# How a nanobody meets the NrdR ATP-cone domain

The starting design is a nanobody that lays its CDR3 loop across helices of the ATP-cone domain of NrdR, a transcriptional repressor from Salmonella paratyphi B.

Target: PRVIKSNDVREPFNEDKLRSGMLRALEKRPVSADDVEMALNHIKSQLRATGEREVPSKMIGNLVMEQLKKLDKVAYIRFASVYRSFEDIKD

Starting nanobody: QLQLVESGGGLVQAGGSMRLSCAASGFSDDTLMGWHRQAPGKQRELVAKIRGGRTSYDDSVKGRFTISRDNTKNTVYLQMNSLKVEDTAVYYCAALDDDDYVPREYWGQGTQVTVSS

Predicted structure:
């Protein structure tokens, strides 16, 4: 599918961008390359299952979070904390 | 590579004003930017954030602090007025790049603000 970025720009889904982002999140964690590839394939399957021609990039981020939770709790906590750094105050 | 560089900190008398600057080269105009602070013995806390002209503030600084962004200079500012001793802290500029599938957080080195009575 195409990915709708936060600035409304559309781009093709980029598997290499997803892979490198996940590897960065799992840096120095005890997670095999095979497990990362299985998680990538699961995310790709979930995107196909939506049937949508276009998906928001935030949806992909949520799918990544769920896979990180399964792969390594420390990586998941670190990934989730990135979002929380800017949630402490309200408009 | 993307970088955040703070400047403008220093010593100031209570009741005074100070403006912090954050050079934010390489970030888009719609990147979520913010200022955090860490006082001695306390956890780092978000003070103000800005995205696309929308701003939000911690209750402890509302009415005294103003975050702004000059996109022509790629710079984010924190104008601090009516400073109090409890505003003493290291202030950090931060950015959240959430346009990638896996978001990435960037931090500056911090700049010390000391408010004396």

Numbering is sequential along each chain and follows no antibody scheme. In CDR3, Tyr101 nestles among target Val3, Phe13, Leu18 and Ile60, while Val102 and Pro103 meet target Phe79. Nanobody Leu32, Leu46 and Leu96 gather around target Phe86, and CDR2 covers target Ile89.

All structures and binding changes here come from computer prediction rather than laboratory measurement. Each mutant is built on the best design so far, called the parent sequence, and compared with it.

## 1. Positions 32 and 101

What happens if we change Leu32 to Pro in CDR1 and Tyr101 to Asn in CDR3?

Prediction: The mutant is expected to bind worse, and it cannot be placed reliably. Asn probably fills little of the tyrosine's hydrophobic pocket, and proline may distort the loop beside target Phe86.

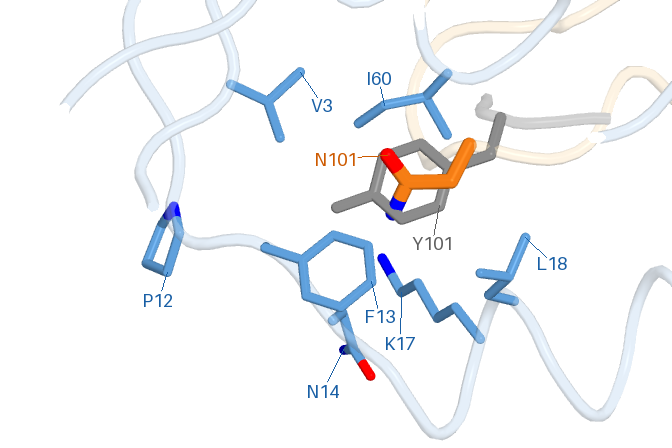
Tyr101 to Asn, with the old side chain gray, the new one orange, and target residues including Phe13, Leu18 and Ile60 blue. These views use one predicted model apiece and draw its polar contacts as dashes; the discussion ignores those that don't recur across predictions.

## 2. Positions 98 and 99

Does lengthening two CDR3 acids, Asp98 to Glu and Asp99 to Glu, matter?

Prediction: The modelled interface improves. Position 98 still only grazes target Ser6, but Glu99 forms salt bridges with target Lys5 and Lys17, where Asp99 scarcely reached Lys5. The extra methylene plausibly brings the charge within range. Both changes are kept.

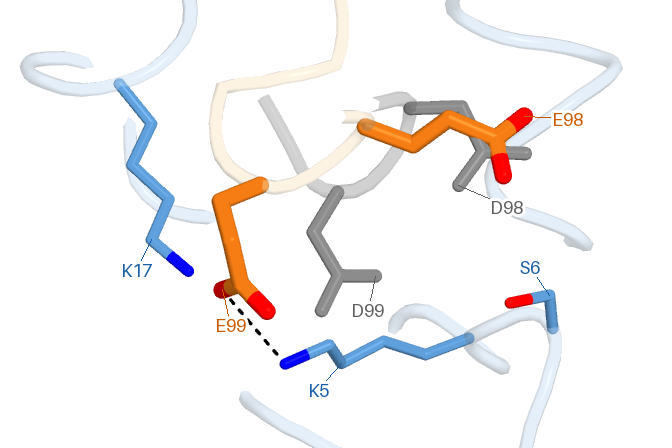
Asp98 to Glu and Asp99 to Glu, overlaid near target Lys5, Ser6 and Lys17.

## 3. Positions 96, 100, 102 and 105

How does CDR3 respond to Leu96 to Ile, Asp100 to Asn, Val102 to Leu and Glu105 to Asn?

Prediction: The set is expected to reduce affinity. Ile96 reaches further across the target, but positions 100 and 102 lose a salt bridge and a backbone hydrogen bond to target Arg24, and position 105 loses its hydrogen bond to target Ser85. These polar losses may outweigh the added packing.

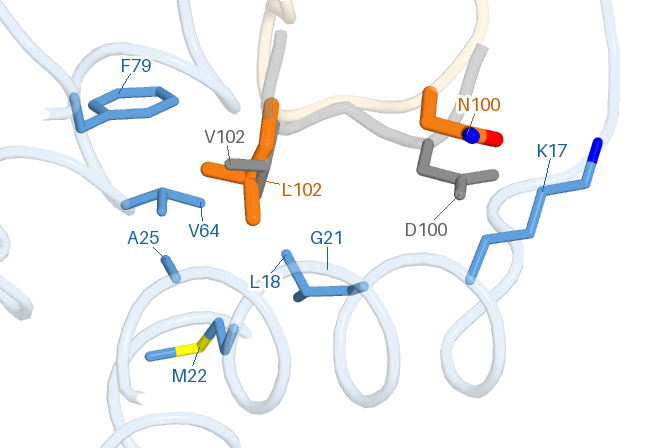
Val102 to Leu and Asp100 to Asn, with target Lys17, Gly21 and Phe79.

## 4. Positions 95, 98, 102 and 105

What about Ala95 to Arg, Glu98 to Thr, Val102 to Asn and Glu105 to Tyr, all in CDR3?

Prediction: This mutant is far inferior by the score, with no dependable binding geometry. Val102 had rested against target Met22, Val64 and Phe79, a greasy surface that probably suits a polar amide poorly, though any of the changes could contribute.

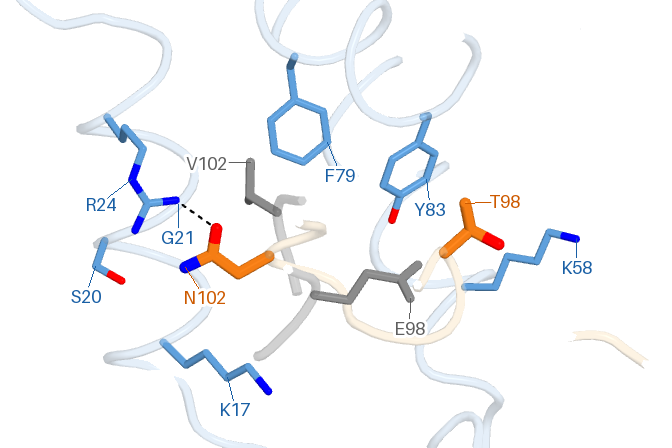
Val102 to Asn and Glu98 to Thr, with target Gly21, Arg24 and Phe79.

## 5. Positions 94 and 105

Suppose the ends of CDR3 become more hydrophobic, with Ala94 to Trp and Glu105 to Leu?

Prediction: The modelled interaction gets weaker. Both new side chains touch target Phe86, but Leu105 cannot keep the hydrogen bond to target Ser85. Framework His36 and Leu46 also lose contacts, suggesting that the added bulk displaces its neighbors.

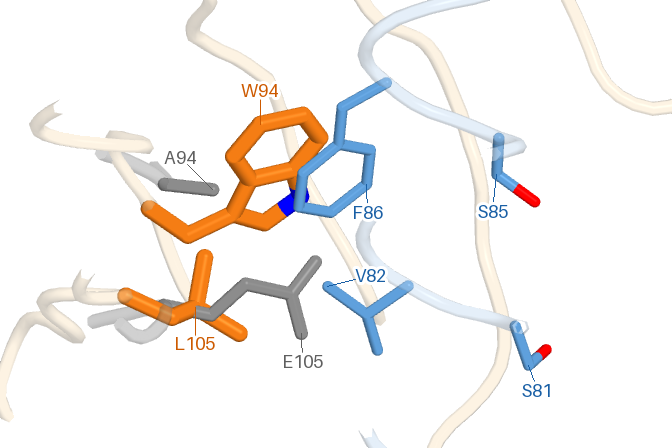
Ala94 to Trp and Glu105 to Leu, with target Val82, Ser85 and Phe86.

## 6. Positions 51, 96, 102 and 105

What follows from Arg51 to Asn in CDR2, plus Leu96 to His, Val102 to Tyr and Glu105 to Leu?

Prediction: Binding is predicted to be much worse, and the nanobody's placement is uncertain. Tyrosine may be too large for the valine's site, and histidine may match target Phe86 less well than leucine does.

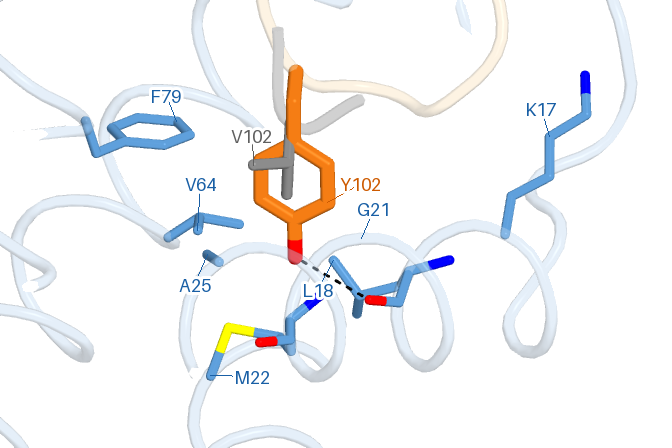
Val102 to Tyr, with target Gly21, Met22, Val64 and Phe79.

## 7. Positions 31, 96, 103 and 104

Where do Thr31 to Ala in CDR1 and Leu96 to Ile, Pro103 to Leu and Arg104 to Phe in CDR3 take us?

Prediction: Together they are expected to enhance affinity greatly. Arg104 had sat beside target Arg24, positive against positive; Phe104 instead lies against that arginine and target Phe79. Leu103, which has the backbone NH that proline lacks, makes a backbone hydrogen bond to target Tyr83. Ile96 adds target Val82 and Ser85 to its Phe86 contact, while Ala31 hardly participates.

The nanobody shifts, and its Arg51 now engages target Phe86. Relieved repulsion and new hydrogen bonds are likely reasons, though no change is tested alone. All four enter the parent sequence.

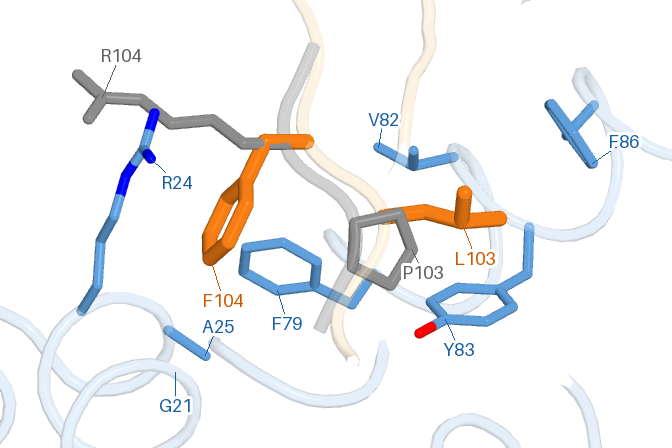
Pro103 to Leu and Arg104 to Phe, with target Arg24, Phe79, Tyr83 and Phe86.

## 8. Positions 49 and 101

What do you expect from Lys49 to Leu in CDR2 with Tyr101 to Asp?

Prediction: The modelled interface deteriorates sharply, leaving no trustworthy arrangement. Leucine's side chain cannot replace the lysine's hydrogen bond to the backbone of target Asp88, and burying aspartate in the tyrosine's pocket is probably costly.

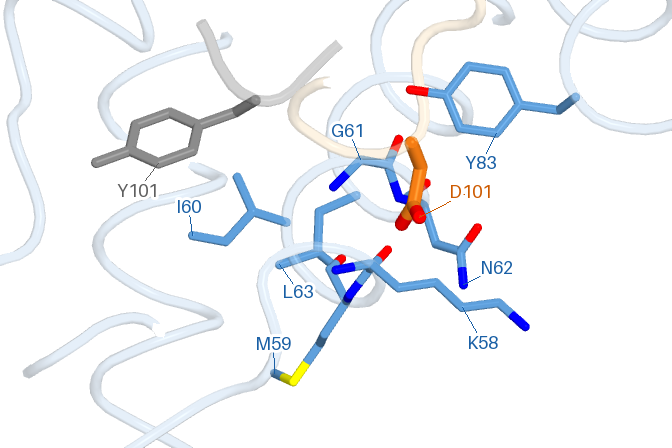
Tyr101 to Asp, overlaid on the parent's pose, with target Lys58, Ile60 and Tyr83.

## 9. Positions 101 and 102

And if we pair Tyr101 to Leu with Val102 to Asp?

Prediction: A large drop in affinity is expected, and the complex is too uncertain to interpret. Leucine lacks the tyrosine's ring and hydroxyl, while aspartate would bring charge to target Val64 and Phe79. Either could be responsible.

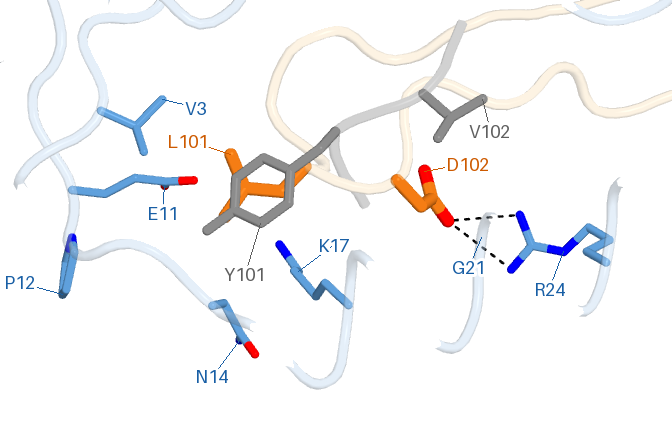
Tyr101 to Leu and Val102 to Asp, with target Val3, Asn14, Gly21 and Arg24.

## 10. Positions 51, 96, 98 and 100

How do Arg51 to Asn, Ile96 to Ser, Glu98 to Tyr and Asp100 to Thr fare?

Prediction: The mutant is predicted to bind far worse and finds no convincing position. It removes the charges behind two salt bridges, Arg51 with target Glu87 and Glu98 with target Lys5, and serine probably covers target Phe86 less well.

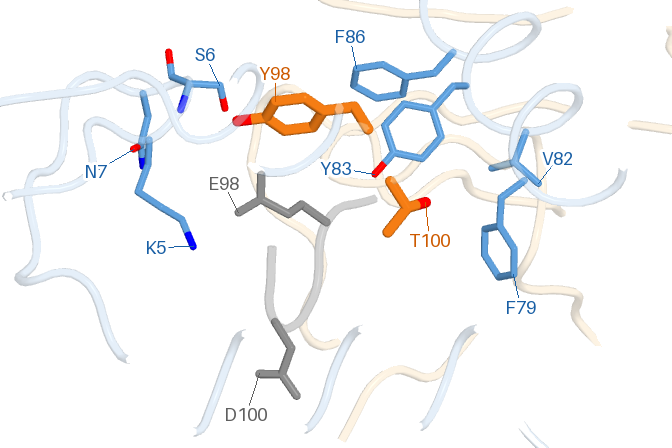
Asp100 to Thr and Glu98 to Tyr, overlaid on the parent's pose, with target Lys5, Ser6 and Tyr83.

## 11. Positions 57 and 101

What is the effect of Tyr57 to Lys in CDR2 and Tyr101 to Val?

Prediction: The modelled interaction gets much weaker. Position 57 has no consistent target contact either way. Val101 still touches target Val3, Leu18 and Ile60 but loses Phe13, Lys17 and the hydrogen bond to the Asn14 backbone. Hydrophobicity alone seems insufficient for this pocket.

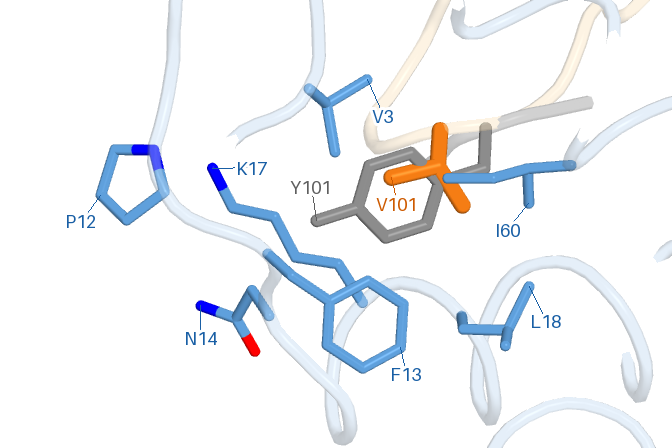
Tyr101 to Val, with target Val3, Phe13, Asn14, Leu18 and Ile60.

## 12. Positions 51 and 56

Within CDR2, what comes of Arg51 to Ile and Ser56 to Tyr?

Prediction: The result is far inferior by the score. Ile51 stays against target Phe86 and Ile89 but gives up the hydrogen bond to the Phe86 backbone and the salt bridge to Glu87. Tyr56 only brushes target Ile89, apparently offering little in return.

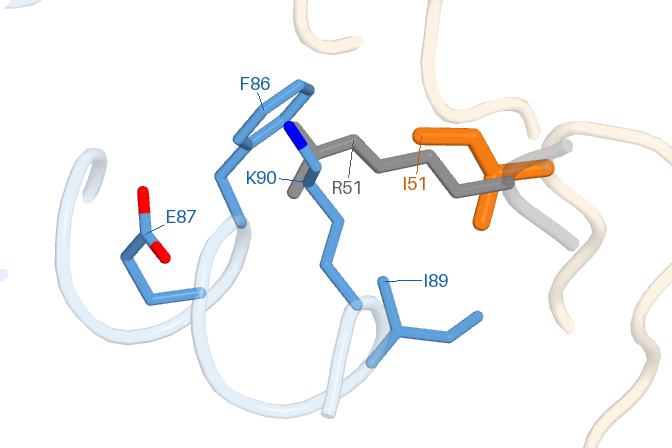
Arg51 to Ile, with target Phe86, Glu87, Ile89 and Lys90.

## 13. Positions 98 and 102

Back in CDR3, how about Glu98 to Tyr with Val102 to Ile?

Prediction: The pair is expected to reduce affinity greatly, and no reliable structure shows why. Tyrosine cannot keep the salt bridge to target Lys5, and isoleucine may fit awkwardly beside target Gly21.

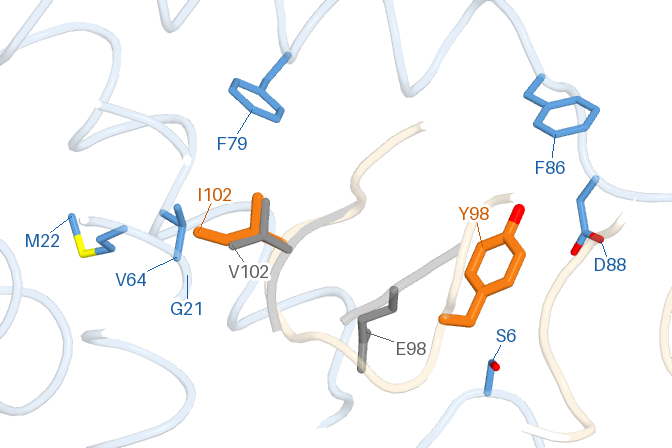
Val102 to Ile and Glu98 to Tyr, with target Ser6, Gly21, Val64 and Phe79.

## 14. Positions 56 and 102

What if we combine Ser56 to Lys with Val102 to Leu?

Prediction: This mutant is predicted to bind better. Where Ser56 hardly met the target, Lys56 forms a salt bridge with target Asp88. Leu102 retains target Gly21, Val64 and Phe79 and adds Ile60. Longer reach may help at both sites, although the same leucine appears in the inferior mutant 3, so context seems to matter. Both changes carry forward.

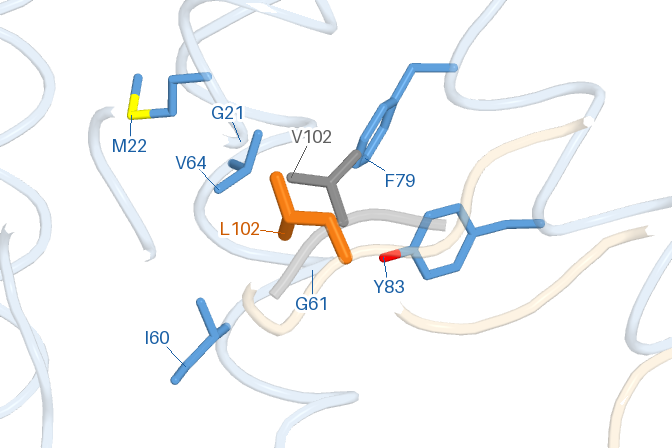
Val102 to Leu, with target Gly21, Ile60, Val64 and Phe79.

## 15. Positions 100 and 103

What happens with Asp100 to Glu and Leu103 to Pro, which restores the original proline?

Prediction: The modelled interface deteriorates greatly. Glu100 gains a salt bridge to target Arg24, but Pro103 loses the backbone hydrogen bond to target Tyr83. The nanobody moves, and its Lys49 and Arg51 lose hydrogen bonds to the target backbone at Ser85 and Phe86. Proline is a plausible cause, though not an isolated one.

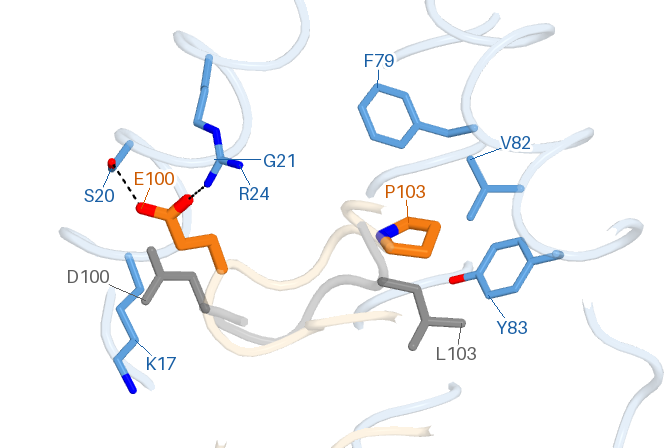
Asp100 to Glu and Leu103 to Pro, with target Ser20, Arg24 and Tyr83.

## 16. Positions 49, 55, 96 and 101

How do Lys49 to Thr and Thr55 to Tyr in CDR2 combine with Ile96 to Val and Tyr101 to Met?

Prediction: Much worse binding is expected, with no well-defined complex. Methionine probably cannot reproduce the tyrosine's hydrogen bonding around target Glu11, Pro12 and Asn14, and Thr49 may be too short to reach the target backbone as lysine does.

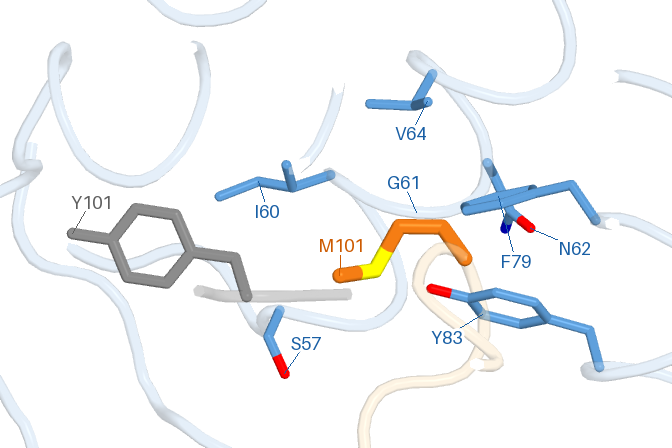
Tyr101 to Met, overlaid on the parent's pose, with target Ile60, Val64 and Phe79.

## What does this target want?

The best design is mutant 14, predicted to bind far better than the start, with a confidently modelled interface. It carries Thr31 to Ala, Ser56 to Lys, Leu96 to Ile, Asp98 to Glu, Asp99 to Glu, Val102 to Leu, Pro103 to Leu and Arg104 to Phe.

Final nanobody: QLQLVESGGGLVQAGGSMRLSCAASGFSDDALMGWHRQAPGKQRELVAKIRGGRTKYDDSVKGRFTISRDNTKNTVYLQMNSLKVEDTAVYYCAAIDEEDYLLFEYWGQGTQVTVSS

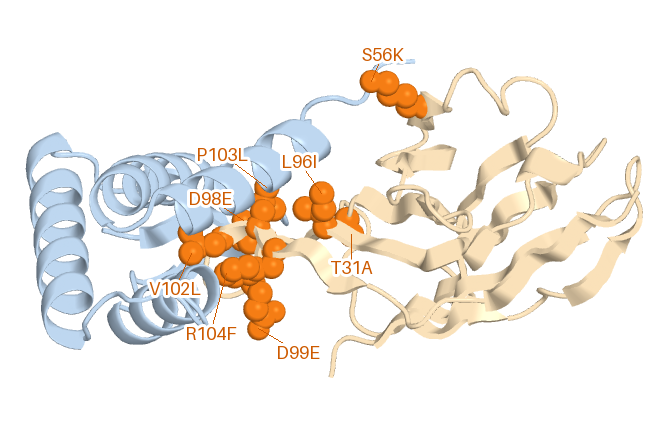
The final complex, with the target pale blue, the nanobody pale orange and side chains that differ from the start as orange spheres.

The predictions favor a hydrophobic CDR3 built around Tyr101, which both fills a pocket and hydrogen bonds there. Around it they favor Leu102 against target Ile60 and Val64, Ile96 and Leu103 against target Phe86, and uncharged Phe104 beside target Arg24. At the edges they favor glutamates at 98 and 99, near target Lys5, and long basic side chains at 49, 51 and 56, facing target Asp88 and the nearby backbone.

They disfavor mutants that replace Tyr101, put polar or aromatic residues at 102, restore Pro103, place tyrosine at 98, or remove Lys49 or Arg51. Because the changes always come in groups, each preference for a single position remains an inference.